The starting design is an 89-residue minibinder whose two helices lie against the N-terminal helix of its target, zymogen granule membrane protein 16-like from Syngnathidae. Every structure and binding effect described here is predicted by computation, not measured.

Target sequence: MSRIVIVTALFLCVFHNALAEKYAFSQPVGPGGGDSFSLSGDGAITAVRVWEQYNSVITGFQLRYGPTWSPVIGAETGDAKEMELYKDEGIIQISGKFTGFITSLVFVTKKGRTLQVGQPSGTSFNMYAPSKDTELVLISGQTRGPNRITYFGAHWGIPEYYI

Starting design: DKQNKDFQQLEKDDKKQMKKFRKEYKKIAKLLLKLIALEAQQKENPSEKTKKEIEKIEKKLLKMMAKFFKEFVAHPEKFKKRFKEIANQ

This is the structural model for those sequences.
Amino acid sequence: MSRIVIVTALFLCVFHNALAEKYAFSQPVGPGGGDSFSLSGDGAITAVRVWEQYNSVITGFQLRYGPTWSPVIGAETGDAKEMELYKDEGIIQISGKFTGFITSLVFVTKKGRTLQVGQPSGTSFNMYAPSKDTELVLISGQTRGPNRITYFGAHWGIPEYYI
Amino acid sequence: DKQNKDFQQLEKDDKKQMKKFRKEYKKIAKLLLKLIALEAQQKENPSEKTKKEIEKIEKKLLKMMAKFFKEFVAHPEKFKKRFKEIANQ
Repeated sequence: MSRIVIVTALFLCVFHNALAEKYAFSQPVGPGGGDSFSLSGDGAITAVRVWEQYNSVITGFQLRYGPTWSPVIGAETGDAKEMELYKDEGIIQISGKFTGFITSLVFVTKKGRTLQVGQPSGTSFNMYAPSKDTELVLISGQTRGPNRITYFGAHWGIPEYYI
Repeated sequence: DKQNKDFQQLEKDDKKQMKKFRKEYKKIAKLLLKLIALEAQQKENPSEKTKKEIEKIEKKLLKMMAKFFKEFVAHPEKFKKRFKEIANQ
């Protein structure tokens, strides 16, 4: 086996993993309509907080980036549920259901922890990080009125690239 | 809405560049398989024709890998910087 065959094989092994998908956009779910939002920040997401009202719909949410909470998307009406993430713990899956609005959300972390909010009703959806090295970095979508989420989409990436 | 369009464009550009790298990766892998087959052929039935083809492929592989590496190292940093600029607006 020639030196070139060995070198080429090593090259391919090294770059096989490097060519794994590093970015993805999970297309928004829901019927849409209303005002657009794009929630982002500096560094990794370190916490998530979500509001729900009377076993009905998701009314609002926010993300903490590093030490700083984002503005609230939607409204702070109803009950809040929160999950703080450990160091090097990212969100790798968002699931839930929608009708005319998002009715429930489940956030799943790389460490297998979950935050479940809302009462499931309607069409199910699942959004995943594209590879083991990626995690949630941004949420975009639309809201109608003060406290209804009509579109919900996720952007996955590598937080270290945002510094 | 501009911020959403900027992120969509960044994802589109990144996907396009990654497709190009994956295509070049496949070309290098296919050429490696051809080289392995030719080396086996030369070992069993030596010929000057096969020897020349092996040398041609080896030179091509070295050039392709060097170009791939140079372009790959340059592109991840460019996309990271652009993404950070959009995220910080």

Binder residues including Tyr25, Leu32, Met65, Phe68 and Phe72 cover a largely hydrophobic target stretch from Val5 to Leu19. Farther along, binder Glu11 rests on target Phe25, and the second helix meets the target's C-terminus. Each variant is built from the best design so far, called the reference, and compared with it. All substitutions are in the binder.

Q: What happens with phenylalanine in place of Arg22 and valine in place of Ile36?

A: Predicted affinity decreases. In the reference, Arg22 lies against target Leu19 and hydrogen-bonds to its backbone, while Ile36 touches target Val5. Phenylalanine cannot supply that bond and valine has less reach, but the variant cannot be placed reliably, and either change could be responsible.

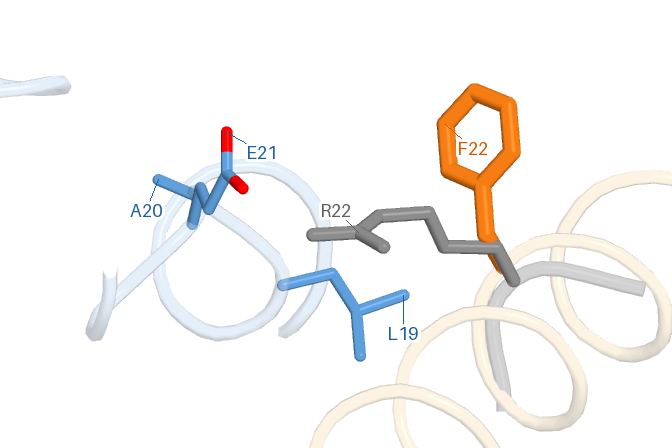
Phenylalanine (orange) in place of Arg22 (gray), overlaid on the reference pose beside target Leu19, Ala20 and Glu21 (blue). Here and below, any dashes link polar atoms that lie close in one sampled model; a bond that most other predictions lack is treated as absent in the text.

Q: How does methionine in place of Asn4 fare?

A: The calculation disfavors it. Asn4 has no consistent target partner here and the variant's position is uncertain, so the contacts offer no explanation.

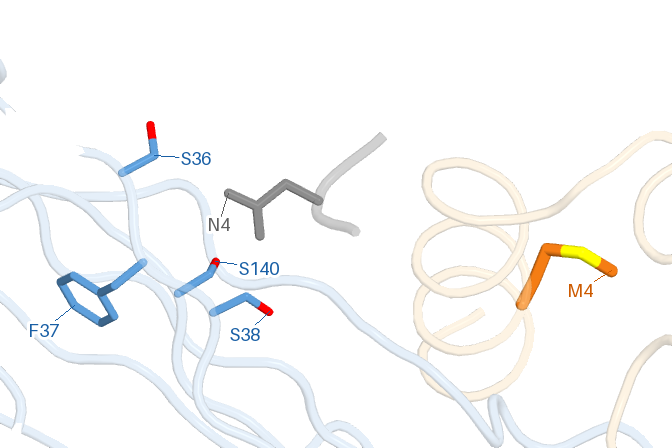
Methionine in place of Asn4, overlaid on the reference pose near target Ser36, Phe37 and Ser38.

Q: What about asparagine in place of Tyr25 and arginine in place of Leu32?

A: The modelled interaction gets much weaker. Tyr25 spans target Leu12, Phe15, His16 and Leu19, hydrogen-bonding to His16 and the Leu12 backbone. Leu32 sits against target Val5, Thr8 and Ala9. No dependable arrangement emerges for the variant, but removing a ring and putting charge on a mostly nonpolar surface are both plausible costs.

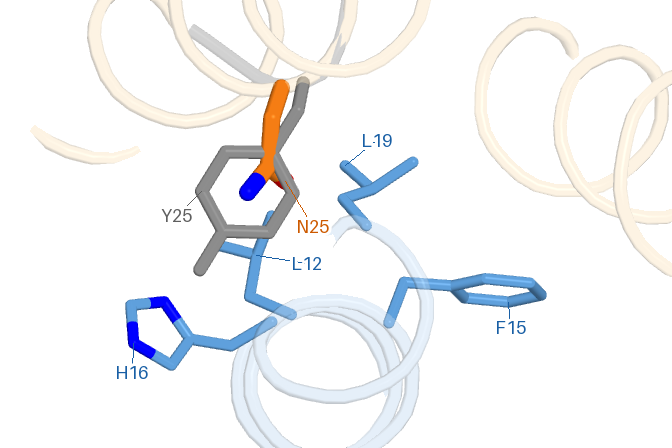
Asparagine in place of Tyr25, overlaid on the reference pose with target Leu12, Phe15, His16 and Leu19.

Q: What does serine in place of Asp1 do?

A: Predicted affinity is about the same. Neither residue holds a lasting target contact at this stage, and the starting design remains the reference.

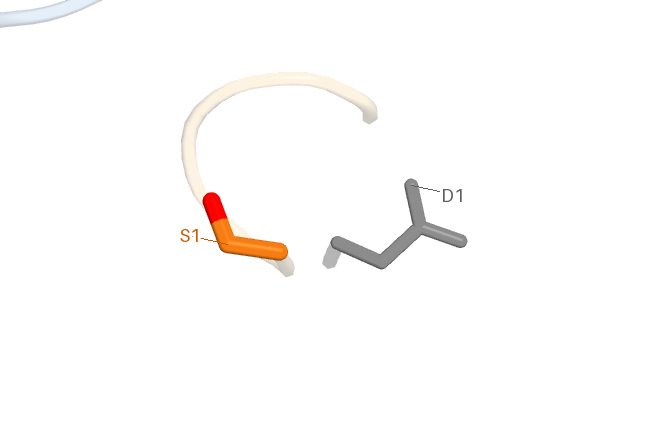
Serine in place of Asp1, with the old binder overlaid on the new pose and no target residue close enough to draw.

Q: What follows from leucine in place of Phe21 and serine in place of Ala87?

A: Predicted affinity increases greatly, and both substitutions are carried forward. Leu21 touches target Leu19, as phenylalanine did. Ser87 forms a backbone hydrogen bond to target Ser38, where alanine had no regular partner, and binder Glu11 gains a bond to the backbone of target Phe25. This variant alone cannot divide the credit.

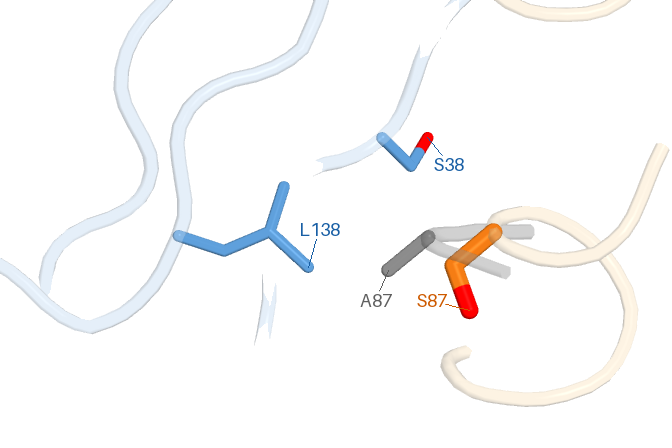
Serine in place of Ala87 near target Ser38 and Leu138, with the old binder overlaid on the new pose.

Q: And phenylalanine in place of Leu21, keeping Ser87?

A: The calculation strongly disfavors this reversal, so leucine matters in this background and stays. Leu21 rests on target Leu19, whereas the variant has no trustworthy placement. Perhaps the bulkier ring fits less easily against the target helix.

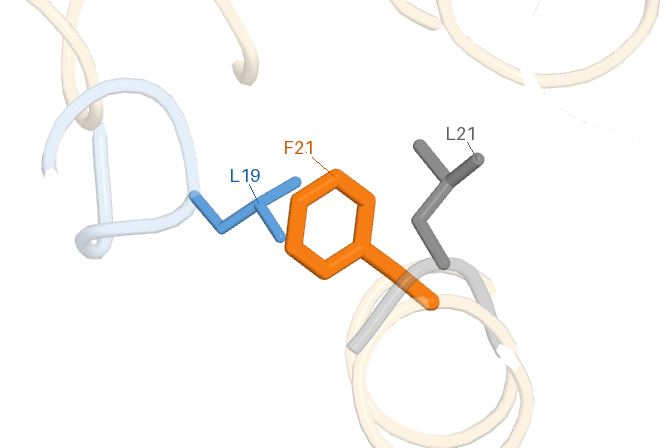
Phenylalanine in place of Leu21, overlaid on the reference pose beside target Leu19.

Q: How does aspartate in place of Glu11 fare?

A: The modelled interaction gets stronger, making this the new reference. The shorter acid keeps target Tyr23 and Phe25 as neighbours but gives up Ala24 and the bond to the Phe25 backbone. Binder Gln3 also loses a hydrogen bond to target Ser38. These losses do not explain the gain.

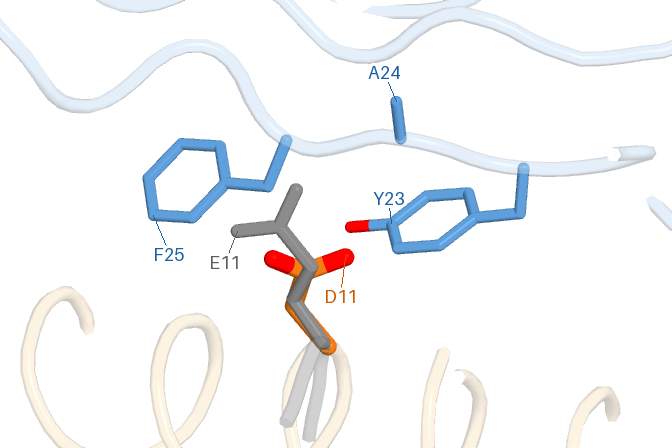
Aspartate in place of Glu11, with target Tyr23, Ala24 and Phe25.

Q: What happens with tyrosine in place of Gln8?

A: Predicted affinity decreases sharply. Gln8 lies against target Phe25 and Gln27 and hydrogen-bonds to the latter, while tyrosine finds no stable partner. Binder Asn4, Asp11 and Lys80 also lose target Pro28, Phe25 and Tyr161, respectively, suggesting that the ring unsettles the wider fit.

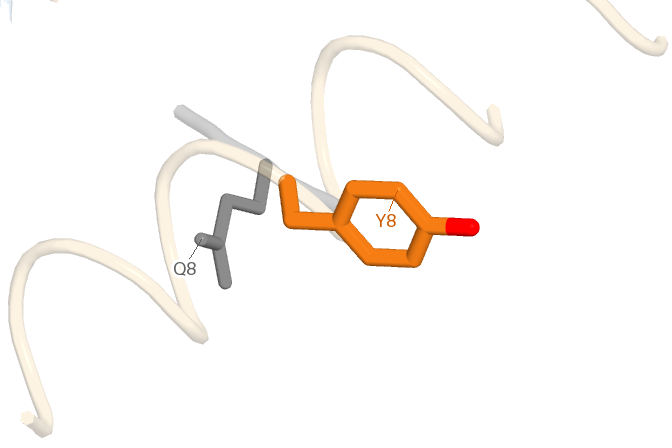
Tyrosine in place of Gln8, with the old binder overlaid on the new pose and no target residue near enough to show.

Q: What about methionine in place of Phe7?

A: The modelled interaction becomes far weaker. Phe7 nestles among target Phe25, Ser140 and His155, whereas methionine reaches only target Leu138. Binder contacts with target Gln142, Pro28 and Tyr23 are lost too. A flat aromatic ring probably helps seat this end of the binder.

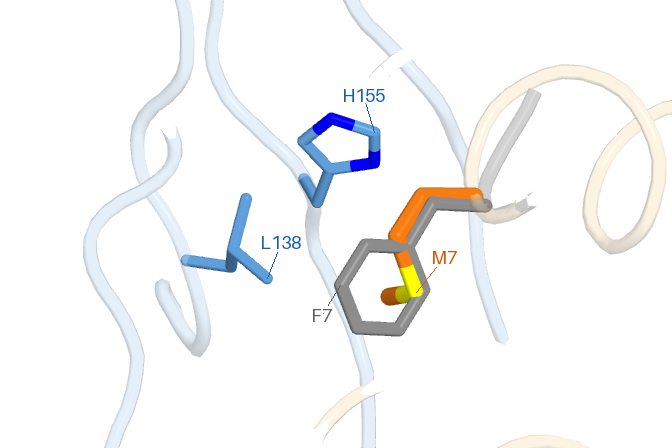
Methionine in place of Phe7 near target Leu138 and His155, with the old binder overlaid on the new pose.

Q: What comes of methionine in place of Asp11 and tryptophan in place of Met65?

A: The pair is heavily disfavored by the calculation. Asp11 adjoins target Tyr23 and Phe25, and Met65 fits against target Thr8 and Phe11. Tryptophan may crowd the target helix, but with two changes and an unresolved binding geometry, the cause stays open.

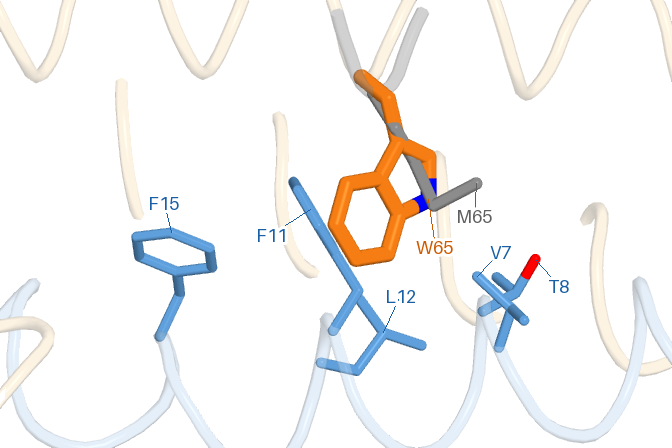
Tryptophan in place of Met65, overlaid on the reference pose near target Thr8, Phe11 and Leu12.

Q: What does leucine in place of Gln3 do?

A: Predicted affinity increases, and Leu3 joins the reference. Glutamine only grazes target Ser36, Phe37, Ser38 and Ser140, while leucine settles on Ser36. Binder Lys84 also gains a hydrogen bond to the backbone of target Ile163. A nonpolar, helix-friendly residue may sit more steadily against this strand.

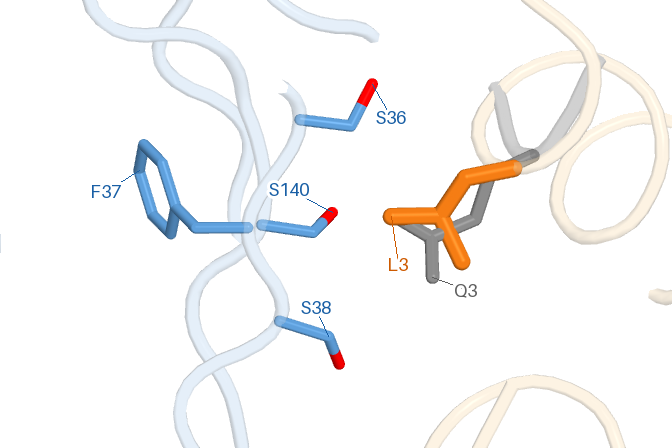
Leucine in place of Gln3, with target Ser36, Phe37, Ser38 and Ser140.

Q: How does methionine in place of Asn4 fare in this newer background?

A: The modelled interaction again gets weaker. Asn4 now touches target Pro28 and Tyr151; methionine keeps Pro28 but trades Tyr151 for Ser140 and Gly141. Binder Leu3 picks up target Phe37, while binder Lys84 loses its bond to target Ile163. The longer side chain may shift the binder unfavorably.

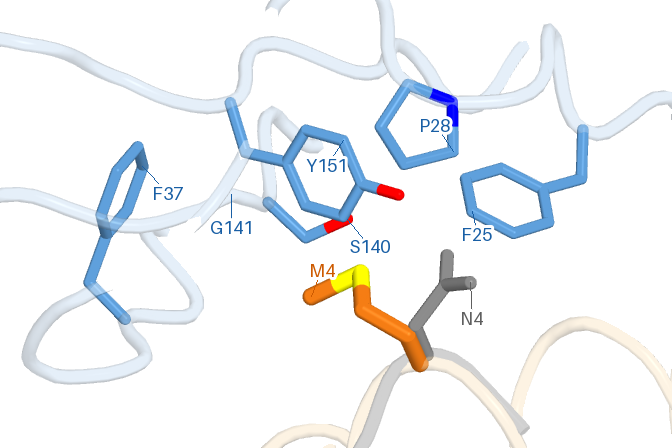
Methionine in place of Asn4, near target Pro28, Ser140, Gly141 and Tyr151.

Q: What about asparagine in place of Asp14 and alanine in place of Asn45?

A: The calculation shows no clear preference, so the reference stands. Either residue at position 14 merely brushes target Tyr23, and loop position 45 has no regular target contact. A new salt bridge between binder Arg22 and target Glu21 brings no evident benefit.

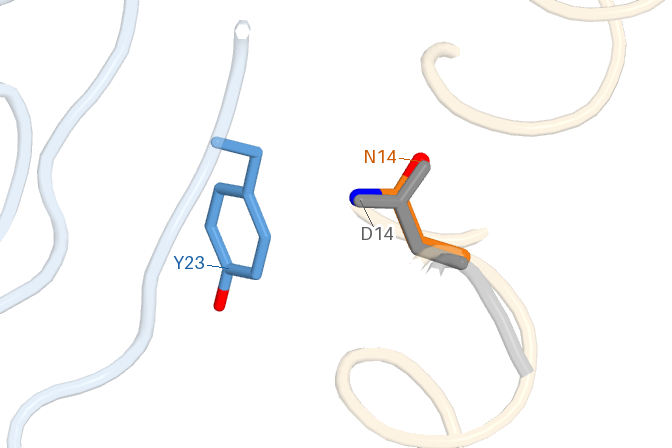
Asparagine in place of Asp14, beside target Tyr23.

Q: What happens with arginine in place of Lys80 and lysine in place of Ser87?

A: Predicted affinity holds roughly level, and neither is kept. Arg80 exchanges packing against target Tyr161 for a bond to its backbone and contact with target Ile163. Lys87 retains the backbone bond to target Ser38 and adds target Ser40 and Leu138, but binder Phe83 loses target Tyr162. Gains and losses may cancel.

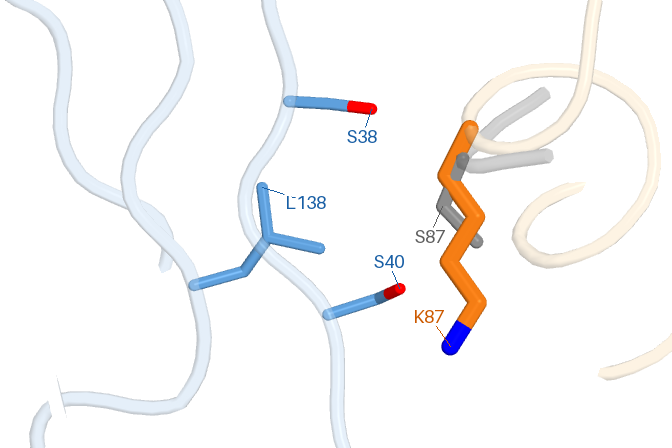
Lysine in place of Ser87, with target Ser38, Ser40 and Leu138.

Q: And asparagine in place of Asp14 on its own?

A: The modelled interaction is essentially unchanged, and Asp14 stays. Both side chains skim target Tyr23, so the charge here appears to matter little.

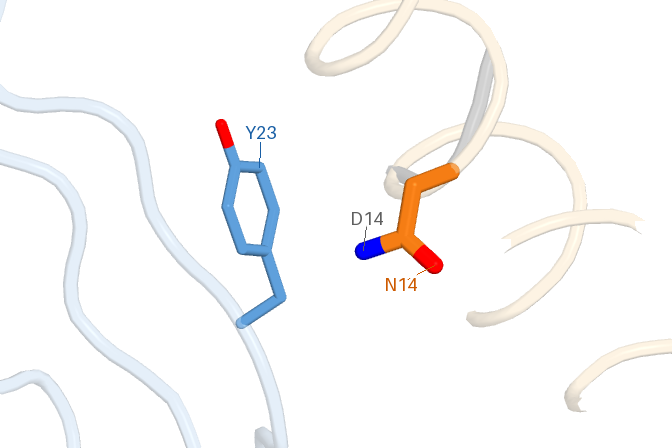
Asparagine in place of Asp14, next to target Tyr23.

Q: What follows from tryptophan in place of Phe7 and alanine in place of Leu33?

A: Predicted affinity hardly moves, leaving the reference as it is. Trp7 keeps target Phe25 and His155, swaps target Ser140 for Leu138 and hydrogen-bonds to target Ser38. Binder Leu3 gains target Phe37, binder Phe83 loses target His155, and position 33 stays outside the interface. The result fits a preference for an aromatic ring at position 7.

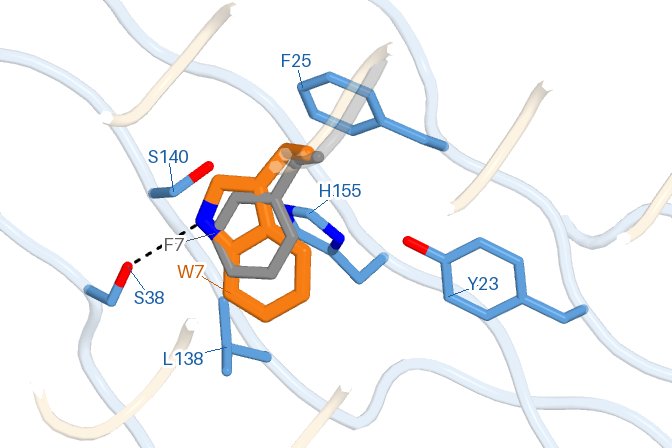
Tryptophan in place of Phe7, near target Phe25, Ser38, Leu138 and His155.

The best design overall carries Leu3, Asp11, Leu21 and Ser87. Its predicted affinity is far above that of the start, and its interface is modelled with confidence.

Final design: DKLNKDFQQLDKDDKKQMKKLRKEYKKIAKLLLKLIALEAQQKENPSEKTKKEIEKIEKKLLKMMAKFFKEFVAHPEKFKKRFKEISNQ

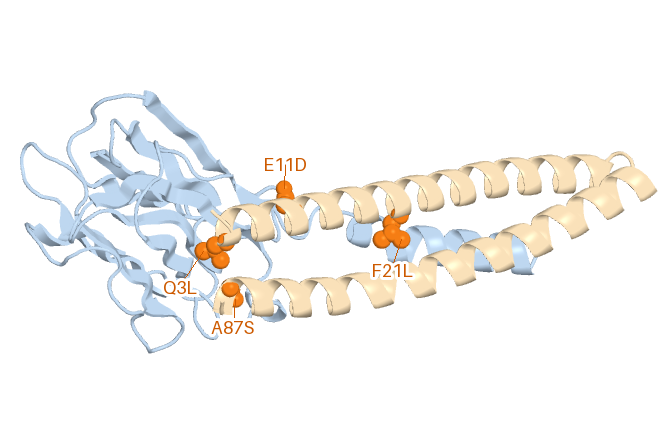
The final complex, with the target pale blue, the binder pale orange and the side chains that differ from the start as orange spheres.

The predictions favor a binder that covers the target's N-terminal helix with hydrophobic side chains, including binder Leu32, Met65, Phe68 and Phe72, while Arg22 and Tyr25 bond to the target backbone. Support for these comes from contacts and, for some, paired substitutions. The evidence is more direct at binder position 21, where leucine is strongly preferred to phenylalanine beside target Leu19.

Against the target's strands and nearby loops, the calculation favors leucine at binder position 3, asparagine at 4, an aromatic ring at 7, hydrogen-bonding glutamine at 8 and the short acid aspartate at 11. Binder Phe79, Lys80, Phe83 and Lys84 hold the target's C-terminus, and position 87 bonds through its backbone with either serine or lysine. The predictions argue against methionine at 4 or 7 and tyrosine at 8, and suggest caution about removing Arg22 or Tyr25, adding charge at 32 or adding bulk at 65.